# A nanobody against a Flavobacteriaceae CAP domain-containing protein

Target, the CAP domain-containing protein: MIKSQTYSHTEYMIKTNDVSHTNFPERKNFLNERAGAKKVSENLAFGYSSAESVVNGWINSDSHRGAIEGDYTHFEVSAEQEANGYWYFTNIFVKK

Starting nanobody (VHH): QVQLVESGGGLVQAGASLRLSCAASGSIDYSGLSVMGWYRQAPGKQRELVAAILSEGDIPNYADSVKGRFTISRDRAKNMVYLQMNSLKPEDTAVYYCNFVRHSGKTRTDSWGQGTQVTVSS

In silico complex, binder last:
Amino acid sequence: MIKSQTYSHTEYMIKTNDVSHTNFPERKNFLNERAGAKKVSENLAFGYSSAESVVNGWINSDSHRGAIEGDYTHFEVSAEQEANGYWYFTNIFVKK
Amino acid sequence: QVQLVESGGGLVQAGASLRLSCAASGSIDYSGLSVMGWYRQAPGKQRELVAAILSEGDIPNYADSVKGRFTISRDRAKNMVYLQMNSLKPEDTAVYYCNFVRHSGKTRTDSWGQGTQVTVSS
Repeated sequence: MIKSQTYSHTEYMIKTNDVSHTNFPERKNFLNERAGAKKVSENLAFGYSSAESVVNGWINSDSHRGAIEGDYTHFEVSAEQEANGYWYFTNIFVKK
Repeated sequence: QVQLVESGGGLVQAGASLRLSCAASGSIDYSGLSVMGWYRQAPGKQRELVAAILSEGDIPNYADSVKGRFTISRDRAKNMVYLQMNSLKPEDTAVYYCNFVRHSGKTRTDSWGQGTQVTVSS
């Protein structure tokens, strides 16, 4: 459930070049209704950084420590590279 | 338009430390999503990521070759980004560039500084 939302938004950002939290309320509502999420949070990233380095940064961040310690129970990240070499990322955390 | 000026490069011995600074002039709008970071290029090699800070959460990321030795930080009030480089190795010899990329919806701004030379002798 979460992965479908991160994937779709990452594709949207690349396809439209609209790098924003556009339609986050719809993603949140989908996860509330279909995945039983009680709280939903979203992070975005982009740049010349590799997918691996950005994912590792999020895993090791203080915000991920909060999710690990029980503030959020699940997360997924989607990463895609556009033709010019820029990477785009959507990360969604959920507390069920 | 953002103008970037790097400073702090120089010639040092292996094992030494340097601190690079990147001063951003002009209006930096933090209402959008941005990445600020450091890249380097050695002679005859491609430009590579060293470290970057993502605007959401001020999350740093690093190239594997510099993890544990380099630290990126920023001062939003002064529009400064820093790269603390410890335990320098000859392999760190390169021109170091500051980069700023910002998305404001569909508008993308991509700015580079002119670079600062770091030379590490063995």

The target site spans strand residues L44 to Y48, E82, G85, Y86 and Y88, loop residues N17 to V19, S49, S50 and N84, and helix residues Y12, E52 and S53. Numbering is sequential along each chain, without an antibody scheme.

All structures and binding effects here are computer predictions, not laboratory measurements. Each variant edits the baseline, the best binder so far. The starting design has no reliably modelled position on the target, so its contacts are unknown.

## The three binding loops

Does R102W, in CDR3, improve predicted binding? No, it stays about the same. Trading a positive charge for a large aromatic ring leaves the docking uncertain, and the baseline stands.

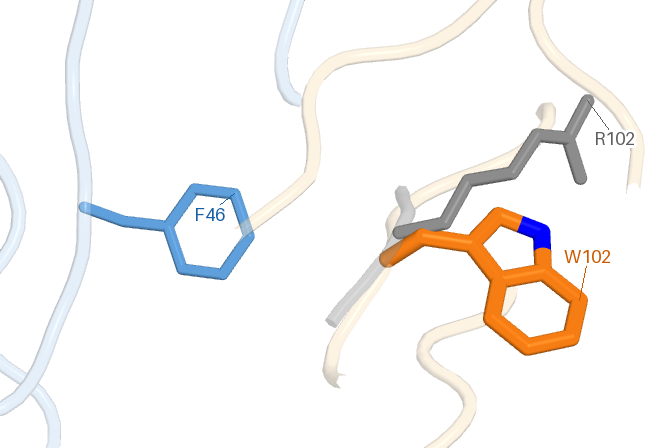
R102W near target F46, with the old side chain gray, the new one orange and target residues blue. Throughout, dashed lines are the polar contacts of just the one model drawn; the text follows the consensus of the predictions, so the two can differ.

With V35P in CDR1 and I59V in CDR2, would the binder be expected to hold on more firmly? No, less firmly, and both edits are dropped. With no dependable pose, contacts cannot explain the loss, and neither edit can be singled out.

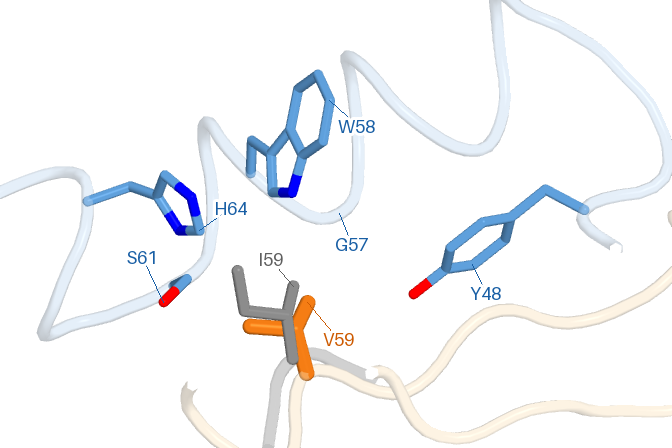
I59V with target Y48, G57, W58, S61 and H64.

Is the variant with L33I in CDR1 and E56P in CDR2 predicted to be the better binder? No, it is predicted worse and is discarded. Both edits restrict the backbone, but the placement remains too uncertain to suggest a cause.

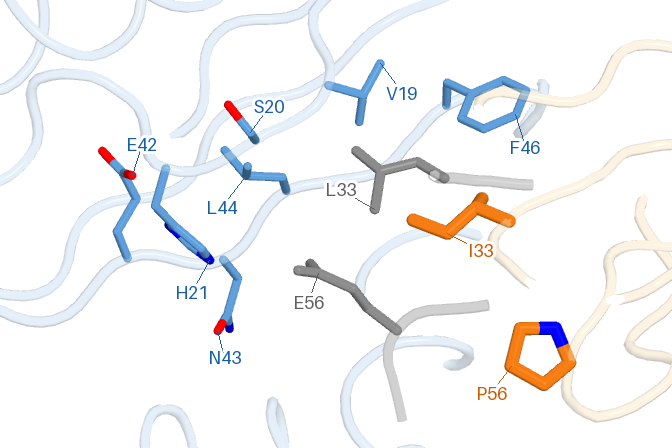
L33I and E56P with target V19 to H21, E42 to L44 and F46.

Does R108I, in CDR3, make the modelled binder less sticky? Yes, less sticky, so arginine stays. Isoleucine gives up a charge and side-chain hydrogen bonds, though no trustworthy pose shows whether that matters.

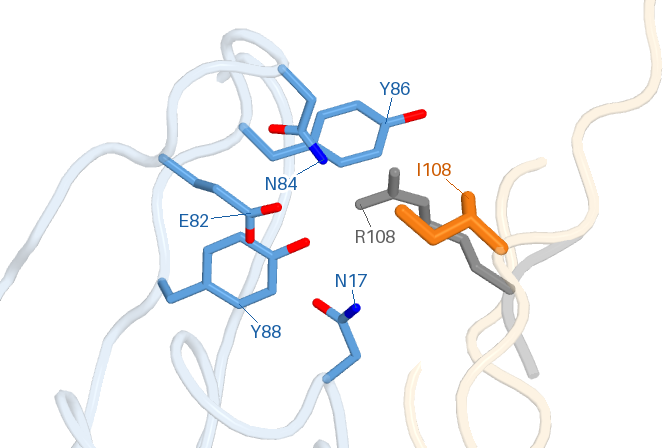
R108I with target N17, E82, N84, Y86 and Y88.

## Around target F46 to Y48 and Y86

Does L54P, in CDR2, raise predicted binding? Yes, it goes up, and this variant becomes the baseline. The binder now has a defined pose, with P54 against target Y48. Proline stacks well on aromatic rings and may also steady the loop.

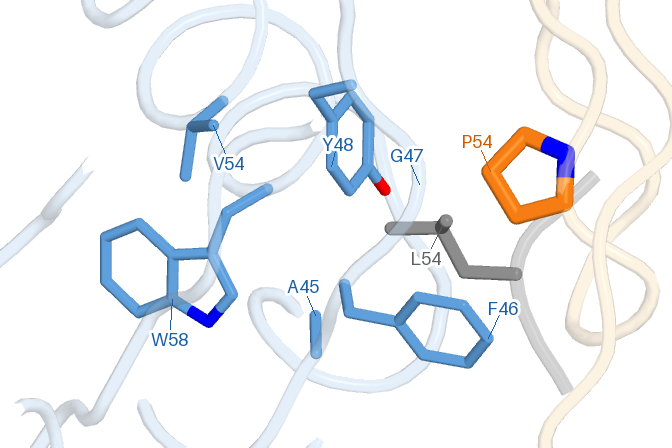
L54P with target A45 to Y48, V54 and W58.

Would V35T, replacing a CDR1 valine that rests on target F46, G47 and Y86, give a firmer modelled hold? Yes, firmer, and the edit is carried forward. T35 keeps those contacts and adds a hydrogen bond to the backbone of target G47, probably because it offers a hydroxyl within valine's shape. Nearby, binder G37 gains a backbone hydrogen bond to target Y86, binder Y39 meets target G85, and binder Q46 replaces Y39 in bonding to target N84.

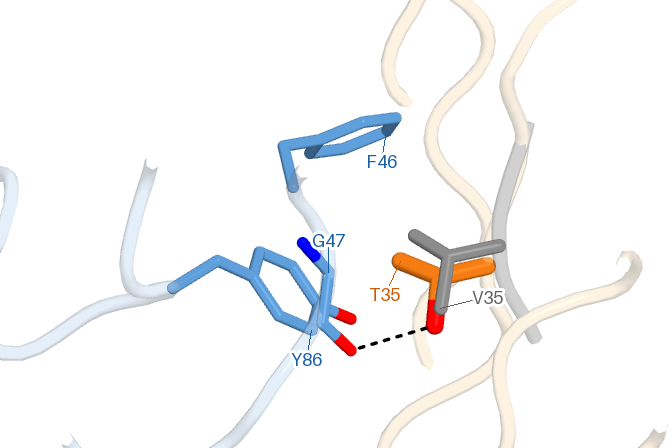
V35T with target F46, G47 and Y86.

Is N99S, which shortens a CDR3 residue hydrogen-bonded to target Y86, predicted to make a better binder? No, a far worse one, and it is dropped. S99 only grazes that tyrosine, and binder T35 loses target G47 and Y86. Serine seems too short to keep the bond, and fresh CDR2 contacts with target N60 and S63 suggest the binder shifts.

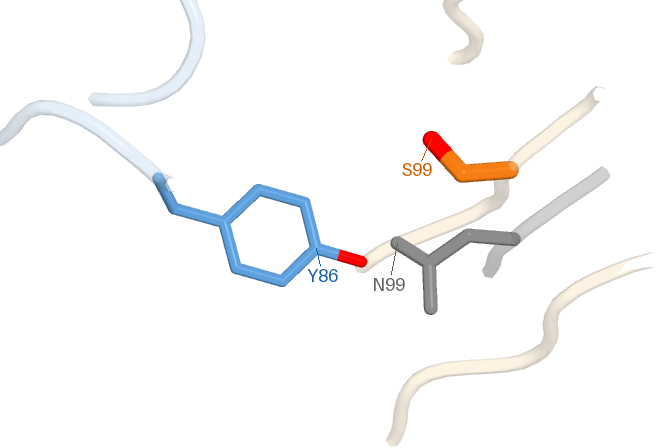
N99S with target Y86.

Does G37M, at a CDR1 glycine whose backbone hydrogen-bonds to target Y86, reduce predicted stickiness? Yes, greatly, so glycine stays. M37 leans on target Y86, but the backbone bond disappears, as do binder T35's contacts with target G47 and Y86. The added side chain probably prevents a close approach.

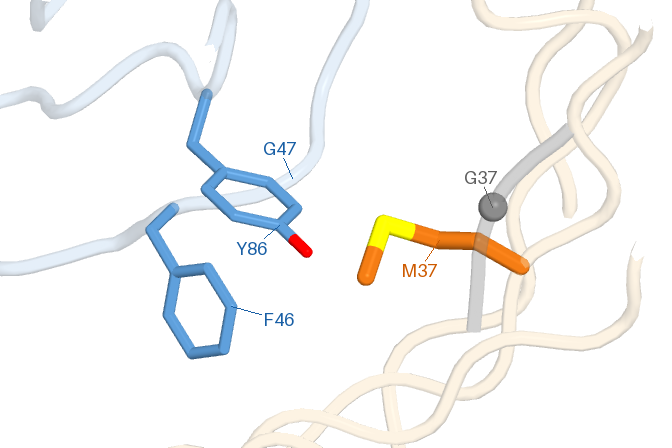
G37M with target F46, G47 and Y86.

## Around target N17, Y86 and Y88

Does R108K improve predicted binding, given that this CDR3 arginine touches target N17, forms a salt bridge with target E82 and hydrogen-bonds to target Y88? No, it falls sharply, and the baseline holds. K108 merely brushes target N17, Y86 and Y88, the salt bridge is gone, and binder T35 and G37 lose their hydrogen bonds. Since isoleucine also fares worse, the position likely needs arginine's branched, multi-donor tip as well as its charge.

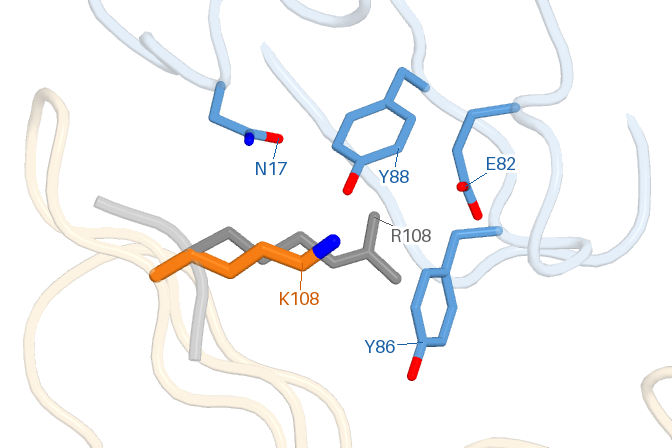
R108K with target N17, E82, Y86 and Y88.

Would G37E, at the glycine bonded through its backbone to target Y86, be expected to firm up the hold? No, the predicted hold is far weaker, and the edit is discarded. No reliable pose remains. Both a greasy and a charged side chain fare badly here, which points to a lack of room.

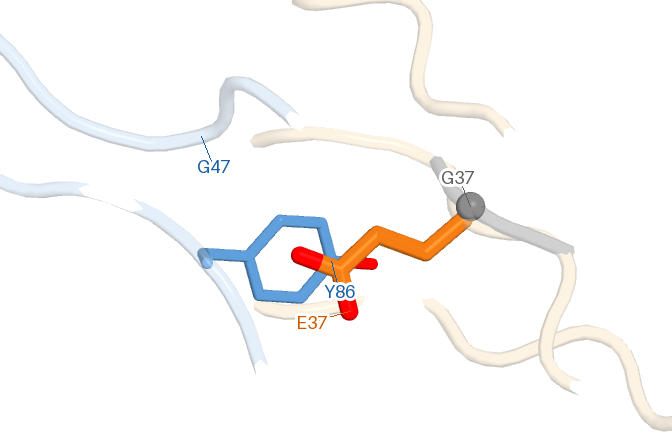
G37E laid onto the earlier design's pose, with target G47 and Y86.

Is T35L predicted to bind better, replacing the threonine that lies against target F46, G47 and Y86 and bonds to the G47 backbone? No, far worse, so threonine stays. The model can no longer place the binder with confidence. Valine docks without a hydroxyl, so leucine's greater length and different branching probably hurt beyond the lost bond.

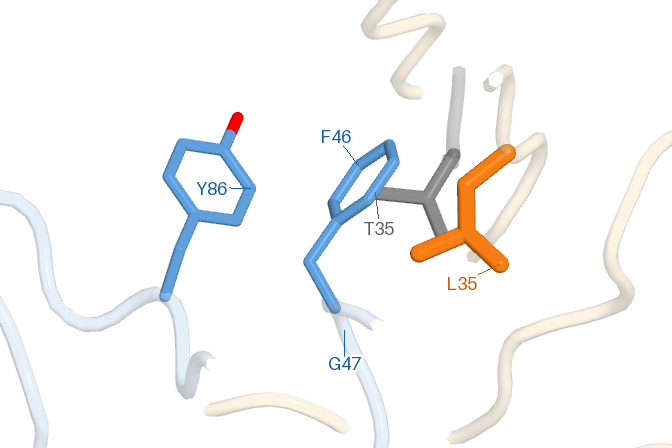
T35L with target F46, G47 and Y86.

Does H103M lower predicted stickiness, where the CDR3 histidine nestles among target N17, V19, F46 and Y88 and hydrogen-bonds to Y88? Yes, by a wide margin, and it is dropped. The docking becomes uncertain. Flexible methionine presumably cannot replace a flat ring that both packs and hydrogen-bonds.

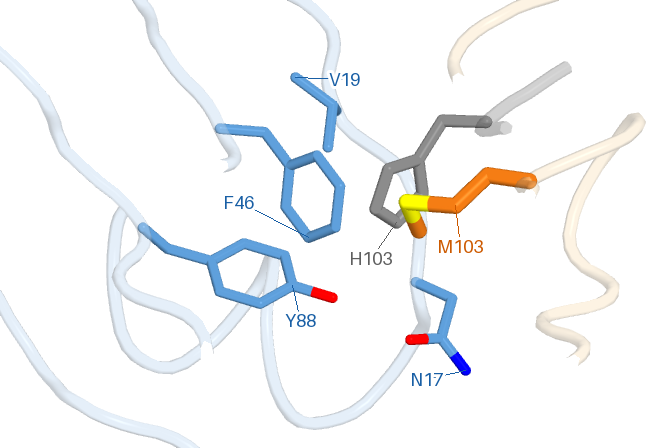
H103M with target N17, V19, F46 and Y88.

Do V101S and K106I improve predicted binding, replacing a CDR3 valine on target F46 and Y86 and a CDR3 lysine against target D18? No, it is much worse, and neither is kept. The variant has no settled pose. Less hydrophobic cover for the rings or a lost positive charge beside the aspartate could be responsible, but the edits are not tested separately.

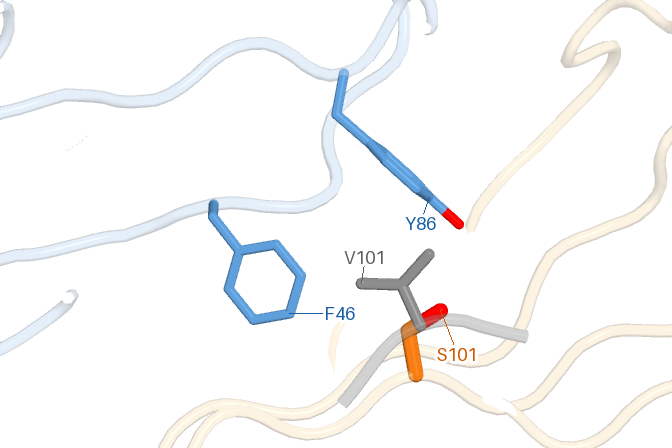
V101S with target F46 and Y86.

## Around target D18, V19 and F46

Would G105T, at a CDR3 glycine that lightly touches target N17, D18 and V19, tighten the modelled hold? No, it loosens greatly, so glycine stays. T105 makes no lasting target contact, and binder G37, Y39 and Q46 lose their links to target Y86, G85 and N84, respectively. The loop may need a backbone bend that threonine resists.

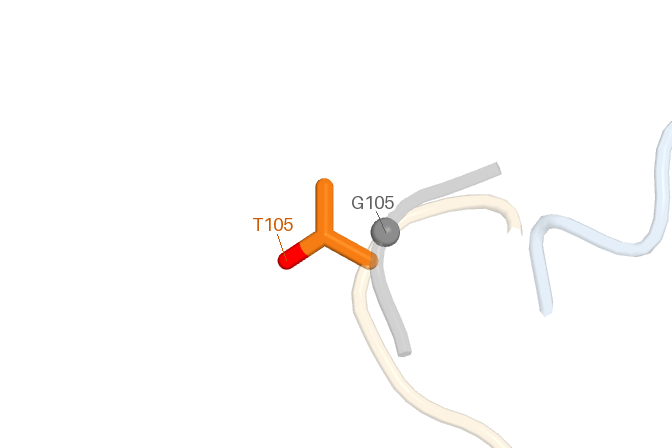
G105T, with no target residue close enough to be drawn.

Is the variant with L33F and I59V predicted to bind better, where CDR1's L33 touches target F46 and CDR2's I59 has no consistent contact? Yes, it is predicted better and becomes the baseline. F33 covers target V19, L44 and F46, while V59 just skims target Y48. Binder Y39 leaves target G85 and takes over bonding to target N84 from binder Q46 and L49. The larger ring plausibly suits this hydrophobic patch, but neither edit is tested alone, so the credit stays with the pair.

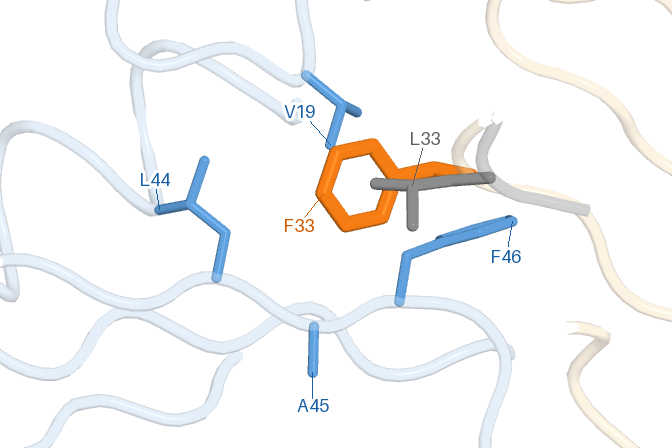
L33F with target V19, L44, A45 and F46.

Does S104R, at a CDR3 serine with no regular target contact, make the modelled binder less sticky? No, it is predicted stickier, and the edit is kept. R104 makes no regular contact either, so direct interactions do not explain the gain. Elsewhere, binder Y39 returns to target G85 and binder Q46 and L49 again bond to target N84, while Y39's bond to that residue and binder Y62's backbone bond to target S49 are lost.

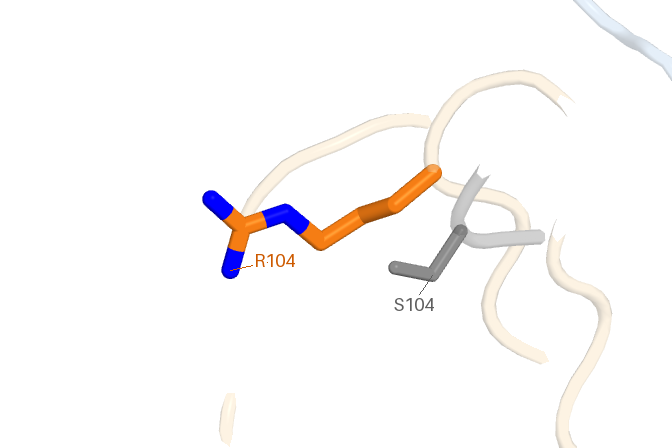
S104R, with no target residue close enough to be drawn.

## The whole interface

The best design carries L33F, V35T, L54P, I59V and S104R. It is predicted to bind far better than the start, with a confidently modelled interface.

Its sequence: QVQLVESGGGLVQAGASLRLSCAASGSIDYSGFSTMGWYRQAPGKQRELVAAIPSEGDVPNYADSVKGRFTISRDRAKNMVYLQMNSLKPEDTAVYYCNFVRHRGKTRTDSWGQGTQVTVSS

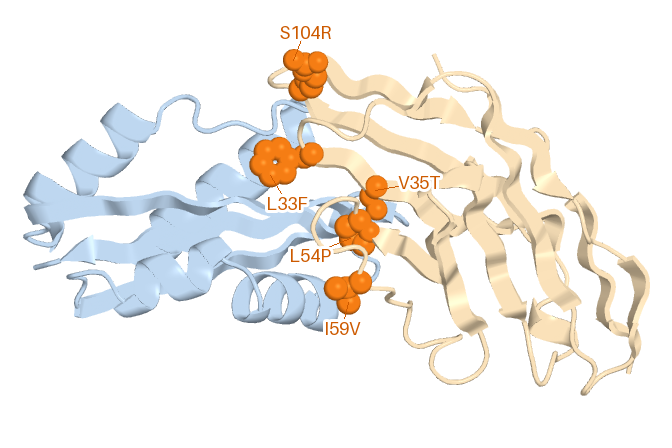
The whole final complex, with the target pale blue, the binder pale orange and side chains that differ from the start as orange spheres.

The predictions favor a close fit over the target's aromatic residues, secured by hydrogen bonds. Around target F46, G47 and Y86, they favor a small hydroxyl-bearing threonine at binder position 35, glycine at 37 and an asparagine at 99 that reaches the tyrosine. Proline at binder 54 suits target Y48. Hydrophobic binder F33 and V101 also cover target F46, although both are changed only alongside other edits.

On the target's N17 and Y88 side, the predictions favor histidine at binder 103, glycine at 105 and arginine at 108, the last paired with target E82. Untested supporting contacts include binder Y39, Q46 and L49 around target N84 to Y86, binder A52 and N61 at target Y48 and S49, and a salt bridge from binder K67 to target E52.

The changes to avoid, by these predictions, are added bulk at binder 35, 37 or 105, a shorter side chain at 99, and replacements that lose the hydrogen-bonding geometry of 103 or 108, even when the charge is preserved.